# Nanobody variants against a carboxymuconolactone decarboxylase family protein

The target was a carboxymuconolactone decarboxylase family protein from Actinomycetes.

Target sequence: MVDPVSNPDETTRNRSRQLVTLGMLAARGGCERELTVHAKAALTAGLTSEELLETALHSAVYCGFPRAMEFMFTIKKVLAEHELLSAS

Starting nanobody, numbered sequentially along the chain: QVQLVESGGGVVQAGGSLRLSCAASGSGVSVLAMAWYRQAPGNVRRLVAAIRLKDGITNYEDSVRGRFTISRDNAENTVSLQMNSLKPEDTAIYYCNVLYFDKRSGQYRFSWGQGTQVTVSS

This is the structural model for those sequences.
């Protein structure tokens, strides 16, 4: 018997879970450490920097600009660290 | 370093209309989104409507949905809030809010306008 909930492949499920987690953390506010962890996990799962920034900009419309800025700042910091590690 | 110029507030009878406008300006910035918040006496400032400038995606507080319309003019980094069917409970100070990227510092920032009073009499 095939479970219809398992139909999305593992890569799609992992990427979707990261986006939902990031959006919920941004909406809650004050979750910089958790946002950092999950932004890194999202990059590992294959999400691009553009997808992460789009997620933050989209969240601004719903959760307000202070929380979206916190998310954007965290993403930018994570991307800078990722670039340094890749360059070395 | 972003300047906000707000206009359009005033006094209106219940059932009437007002149009608020907000223009954002500044050198070396990319304006990403704009919003209107409002603060009624004794309450916290709350989001009324927001719009992304790039693609026009919008969000509205439930109590204004269908009555208020936020719109953009990307050529001028300007948003307007058309407020129809106004009610006494819409009485508040309305604040423009801008989310932007400062290219010189590499930082995301937001700024508030000075606020404009909207008073709806019954």
């Amino acid at each position: 018997m095939v479970d219809p909930v398992s139909n999305p492949d593992e890569t799609t499920r992992n990427r979707s879970r990261q986006l939902v987690t990031l959006g919920m953390l941004a909406a809650r506010g004050g979750c910089e450490r958790e946002l950092t962890v999950h932004a890194k996990a999202a990059l590992t799962a294959g999400l691009t920097s553009e997808e992460l920034l789009e997620t933050a900009l989209h969240s601004a419309v719903y959760c307000g600009f202070p929380r979206a800025m916190e998310f954007m700042f965290t993403i930018k910091k994570v991307l800078a660290e990722h670039e340094l590690l890749s360059a070395s | 370093q972003v300047q906000l110029v707000e206009s359009g507030g005033g006094v209106v009878q219940a059932g009437g209309s007002l149009r608020l406008s907000c223009a954002a300006s500044g050198s070396g910035v990319s304006v990403l989104a704009m919003a209107w918040y409002r603060q009624a006496p004794g309450n916290v400032r709350r989001l009324v409507a927001a719009i992304r400038l790039k693609d026009g995606i919008t969000n509205y507080e439930d109590s204004v949905r269908g009555r208020f319309t936020i719109s953009r003019d990307n050529a001028e980094n300007t948003v307007s809030l058309q407020m129809n069917s106004l009610k006494p409970e819409d009485t508040a100070i309305y604040y423009c809010n801008v989310l932007y990227f400062d290219k010189r510092s590499g930082q995301y920032r937001f700024s508030w306008g000075q606020g404009t009073q909207v008073t709806v009499s019954s």

All structures and binding effects here are computed predictions, not experimental measurements.

## 1. G106D

With G106D introduced in CDR3, the binder's predicted affinity rose. Glycine had formed a backbone hydrogen bond to target K76, whereas aspartate made a salt bridge with it. Pairing the lysine with an opposite charge probably explained the gain. This variant became the parent.

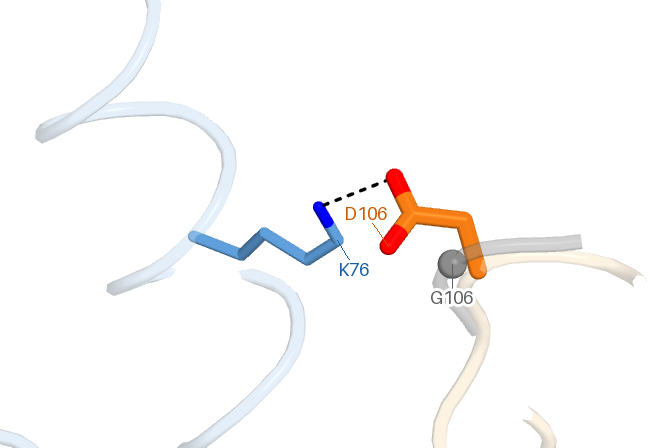
G106D near target K76, with the old side chain in gray, the new one in orange and target residues in blue. Throughout, dashed lines are the polar contacts of just the one model drawn; some don't hold up in repeat predictions, and the text doesn't count them.

## 2. L32F, A35W and L99P

The variant with L32F and A35W in CDR1 and L99P in CDR3 was predicted to bind far more loosely than the parent. Binder A35 and L99 had rested against target F65, while L32 grazed target L57 and M72. The new complex could not be modelled reliably. Crowding by tryptophan or backbone strain from proline was plausible, but neither was isolated. The parent was kept.

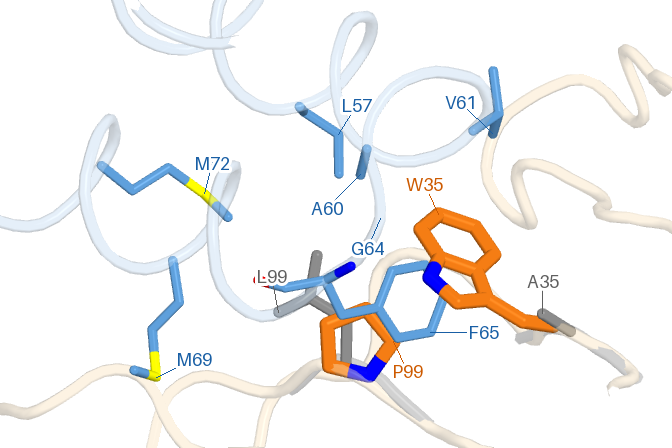
L99P and A35W, laid onto the earlier design's pose, near target L57, V61, F65, M69 and M72.

## 3. N97M

N97M in CDR3 was flagged for a large predicted affinity loss and was dropped. Asparagine had lain against target F65, and with methionine no dependable binding pose emerged. Although methionine generally suits aromatic neighbours, this spot may have lacked room for a longer side chain.

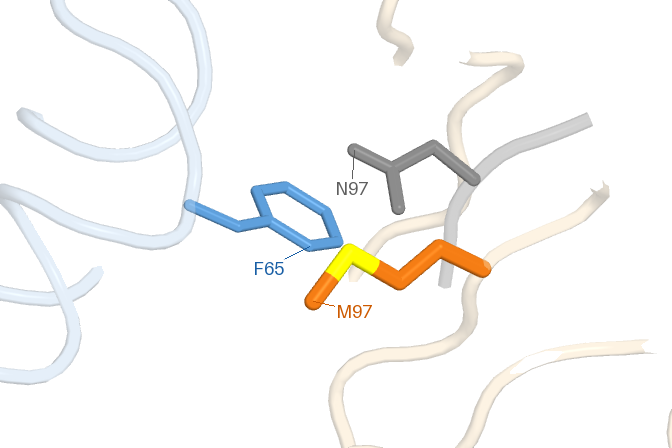
N97M beside target F65.

## 4. I57S and N97L

With I57S in CDR2 and N97L in CDR3, predicted affinity fell. Isoleucine had leaned on target H58, but the small, polar serine only brushed target V61. Leucine preserved the contact with target F65. Binder Y108 gained contact with target K76, while binder R52 lost V61. Thinner CDR2 packing may have contributed, and neither swap was retained.

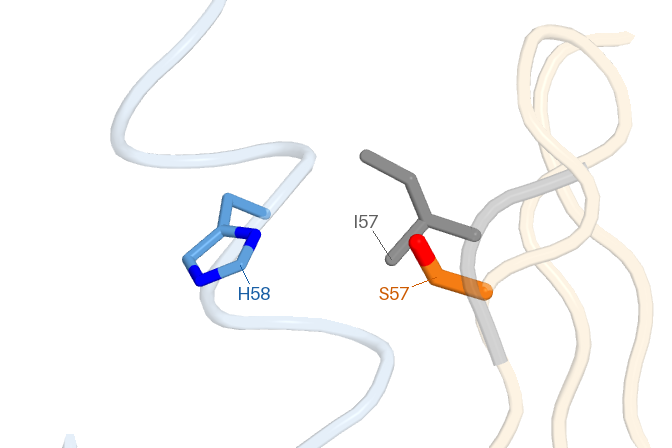
I57S beside target H58.

## 5. A50P and F110I

The variant combining A50P in CDR2 with F110I in CDR3 was predicted to bind far more tightly than the parent. Proline kept alanine's contact with target V61 and also reached F65. Isoleucine met the same target residues as phenylalanine: F65, P66 and M69.

Binder framework residue Y37 gained a hydrogen bond to the F65 backbone. Meanwhile, binder I57 lost target H58, and binder N59 lost its packing and hydrogen bond with V61. A closer fit around F65 seemed to outweigh these losses. Both swaps entered the new parent.

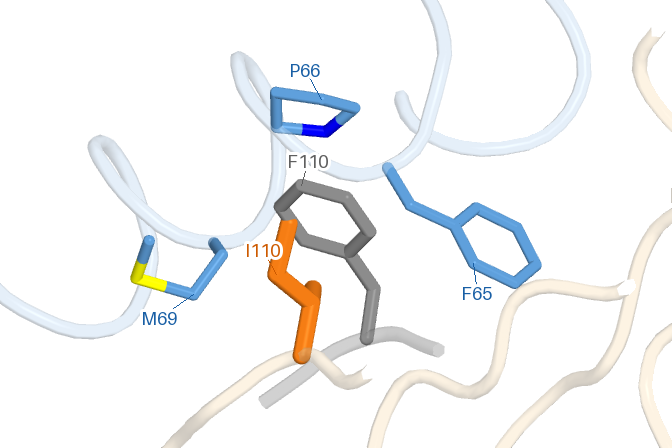
F110I beside target F65, P66 and M69.

## 6. L32F, T58S and L99V

L32F, T58S and L99V, one in each CDR, together signalled a large drop in predicted affinity. Binder L32 and T58 had touched the target only lightly, but L99 had nestled against target F65, M69 and M72. The variant's pose was too uncertain to interpret. Valine may have been too short, although L32F, shared with variant 2, was also a suspect. The parent stood.

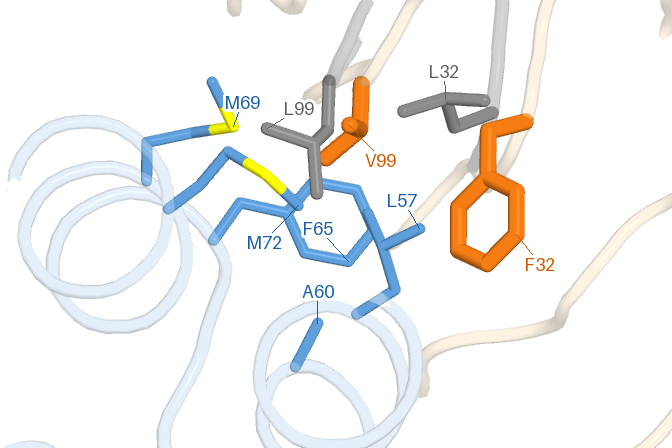
L99V and L32F near target L57, A60, F65, M69 and M72.

## 7. N59Y

With N59Y introduced in CDR2, predicted affinity fell sharply, and the swap was discarded. Asparagine and tyrosine both lay against target Y62, so the contacts did not explain the loss. Placing a second aromatic ring there brought no modelled benefit.

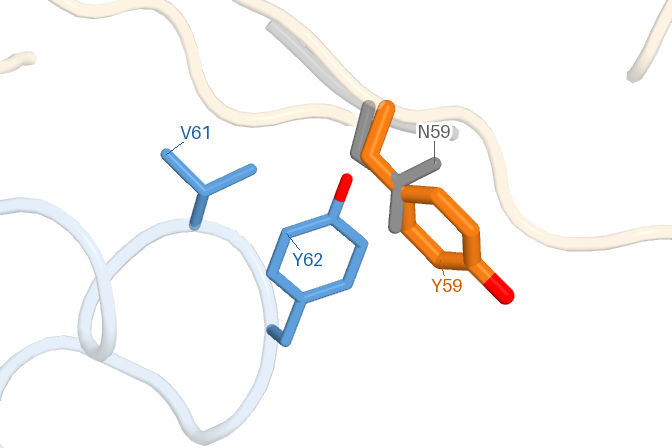
N59Y near target V61 and Y62.

## 8. L32K, F101L and D106Y

The variant carrying L32K in CDR1 with F101L and D106Y in CDR3 was modelled as a looser binder than the parent. Lysine, like the leucine before it, stayed at the fringe of target L57. Binder F101 had rested on target K76, but leucine made no lasting contact. Tyrosine replaced the K76 salt bridge with a faint touch, and binder Y108 lost target L53. A weaker hold on K76 was a plausible cause. The parent was unchanged.

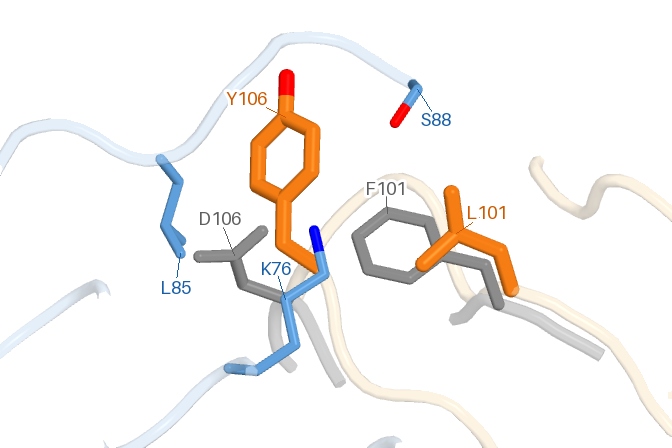
D106Y and F101L near target K76, L85 and S88.

## 9. N97F, V98T and I110F

The CDR3 swaps N97F, V98T and I110F were flagged for a large predicted affinity loss. Binder F97 kept target F65 and added M69, but F110 held only M69, giving up F65 and P66. Threonine lost valine's slight contact with F65. Elsewhere, binder L32 settled against target L57 and binder Q107 left target F73. The added rings may have competed for space around F65. None was carried forward.

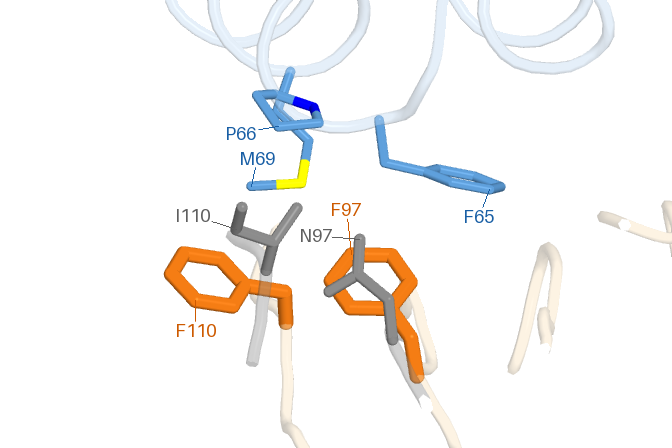
I110F and N97F beside target F65, P66 and M69.

## 10. Y108F and I110F

With Y108F and I110F introduced in CDR3, predicted affinity dropped steeply. Both positions kept their target partners: L53, M72 and K76 for binder 108, and F65, P66 and M69 for binder 110. Binder D106 gained a backbone hydrogen bond to K76, but binder P50, L99 and Q107 lost F65, M72 and F73, respectively. The bulkier F110 may have displaced its neighbours, though the missing tyrosine hydroxyl could also have mattered. The parent remained.

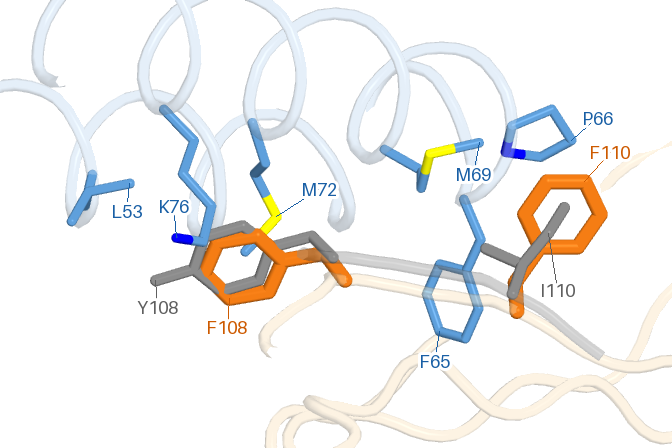
Y108F and I110F near target L53, F65, P66, M69, M72 and K76.

## 11. L99F and I110V

The variant with L99F and I110V in CDR3 was predicted to bind more loosely than the parent and was set aside. Phenylalanine kept leucine's contacts with target F65, M69 and M72 and extended to L57, A60 and A68. The shorter valine lost target P66, while binder Q107 and Y108 lost target F73 and L53. Wider contact at one position apparently did not offset the losses around it.

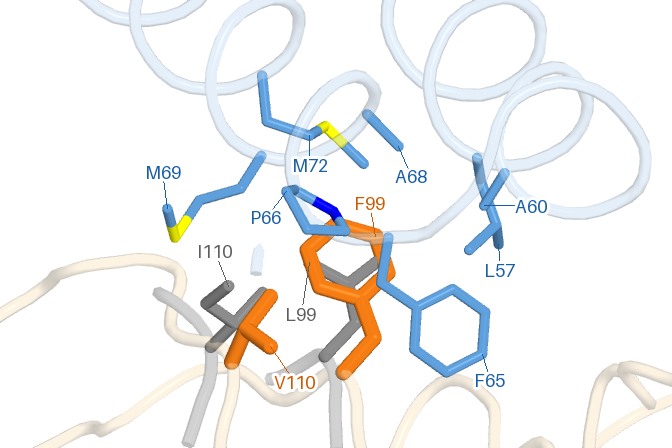
L99F and I110V near target L57, A60, F65, P66, A68, M69 and M72.

## 12. P50D and R52Q

P50D and R52Q in CDR2 pointed to a large predicted affinity loss. Proline had sat against target V61 and F65. Arginine had formed a salt bridge with target E54 while lying along L57 and V61. The variant could not be placed on the target with confidence. Burying aspartate against a hydrophobic surface would be costly, though its effect was not isolated. The parent was retained.

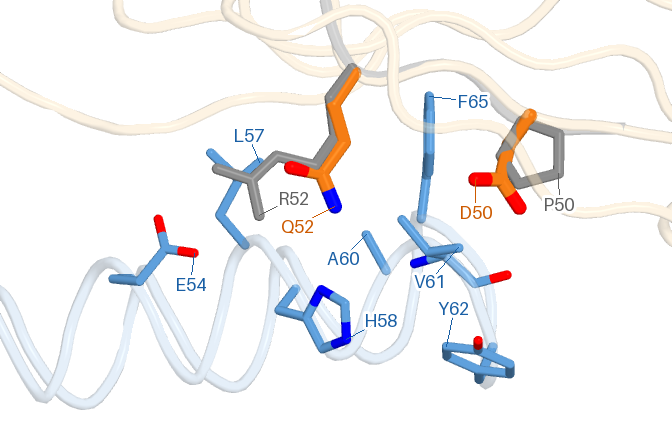
R52Q and P50D, laid onto the earlier design's pose, near target E54, L57, V61 and F65.

## 13. R52V and Y108W

With R52V in CDR2 and Y108W in CDR3, predicted affinity declined. Valine kept target L57 but lost V61 and the E54 salt bridge, which binder K54 took over. Tryptophan met the same target residues as tyrosine. Binder D106 gained a backbone hydrogen bond to target K76, while binder P50 and L99 lost target F65 and M69. Poorer hydrophobic packing may have been responsible, and both swaps were dropped.

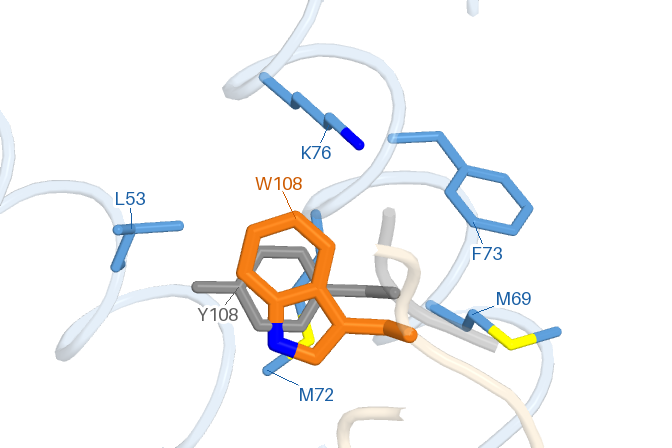
Y108W near target L53, M69, M72, F73 and K76.

## 14. M34L, R52L and R109Y

The variant with M34L, R52L and R109Y, one in each CDR, was modelled as a tighter binder than the parent. Binder L52 gave up the salt bridge to target E54 but, unlike valine, reached both L57 and V61, nonpolar partners well suited to leucine. Binder 34 still only skimmed target F65, and binder Y109 added a light touch on target F73 to that on M69. Binder Q107 gained a hydrogen bond to the F73 backbone. No swap could be credited alone, and all three entered the parent.

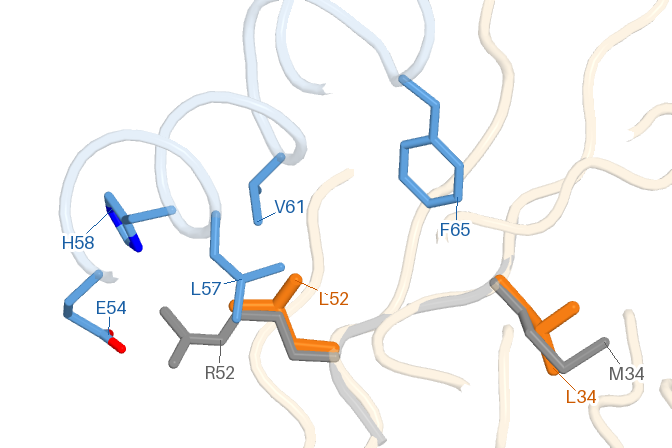
R52L and M34L near target E54, L57, H58, V61 and F65.

## 15. P50A, L52R and I110D

P50A and L52R in CDR2, with I110D in CDR3, were flagged for a steep fall in predicted affinity. Alanine lost target F65, arginine regained E54 but lost V61, and aspartate kept only M69. Binder Q107 lost its F73 hydrogen bond and its contact with target K76. Binder N59 recovered its V61 interactions and binder L32 met target L57, apparently without compensating. A charge beside F65 and P66 was probably a poor match. The parent stayed.

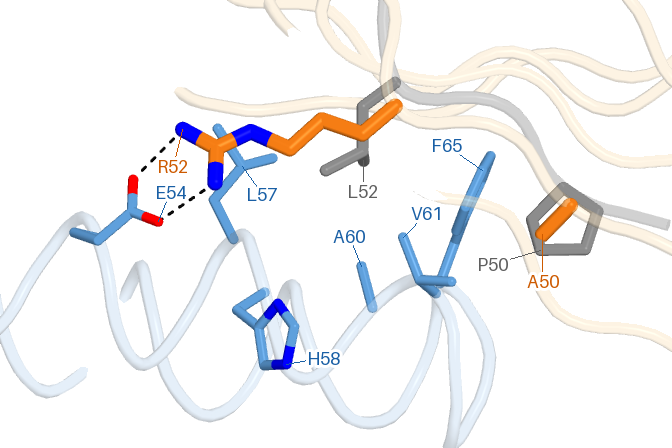
L52R and P50A near target E54, L57, V61 and F65.

## 16. V98Y, F101D and D106Q

With V98Y, F101D and D106Q introduced in CDR3, predicted affinity fell markedly. Binder 98 remained marginal to target F65, and D101 lost phenylalanine's slight contact with target K76. Glutamine traded the K76 salt bridge for a backbone hydrogen bond, much like the original glycine. Binder L32 gained target L57, but binder L99 lost target M72 and binder Q107 lost target F73 and K76. Losing the charge pair probably contributed. The swaps were not kept.

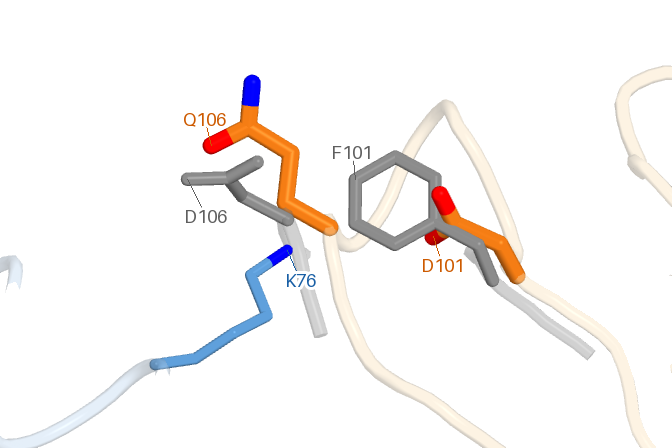
D106Q and F101D near target K76.

## 17. A35V

The A35V variant, changed in CDR1, was predicted to bind far more loosely than the parent. Valine still touched target F65, but binder P50 lost that contact, and the hydrogen bonds from binder Y37 and Q107 to the target backbone disappeared. Even this small increase in bulk seemed to unseat the binder. Alanine was retained.

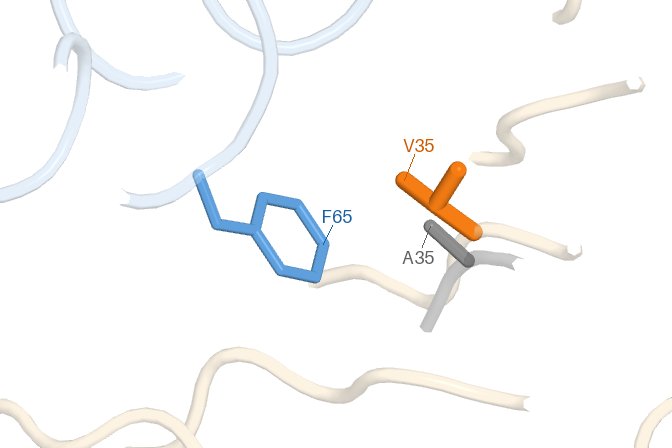
A35V beside target F65.

## The best design and what the target favored

Variant 14 was the best design, with a confidently modelled interface and predicted binding far stronger than at the start. It carried M34L, A50P, R52L, G106D, R109Y and F110I.

Final sequence: QVQLVESGGGVVQAGGSLRLSCAASGSGVSVLALAWYRQAPGNVRRLVAPILLKDGITNYEDSVRGRFTISRDNAENTVSLQMNSLKPEDTAIYYCNVLYFDKRSDQYYISWGQGTQVTVSS

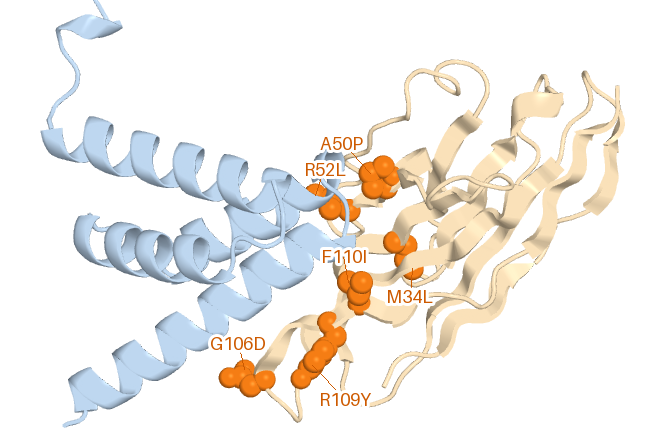
The final complex, with the target in pale blue, the binder in pale orange and side chains that differ from the start as orange spheres.

The predictions favored a close fit around target F65, formed by binder A33, A35, P50, N97, L99 and I110, with Y37 hydrogen bonding to the target backbone. Alanine at binder 35 and asparagine at 97 fared better than every larger replacement. Proline at 50, leucine at 99 and isoleucine at 110 suited the hydrophobic surface, though all were judged only in combined swaps.

On one flank, the predictions favored nonpolar binder L52 and I57 against target L57, H58 and V61, with compact N59 beside target Y62. The salt bridge from binder 52 to target E54 appeared dispensable. On the other flank, they favored an acidic residue at binder 106 for target K76, with Q107 bonding to the target F73 backbone and Y108 covering target L53, M72 and K76.

The changes to avoid, by these predictions, were extra bulk around target F65, tyrosine at binder 59, charge at binder 50 or 110, and loss of the K76 salt bridge.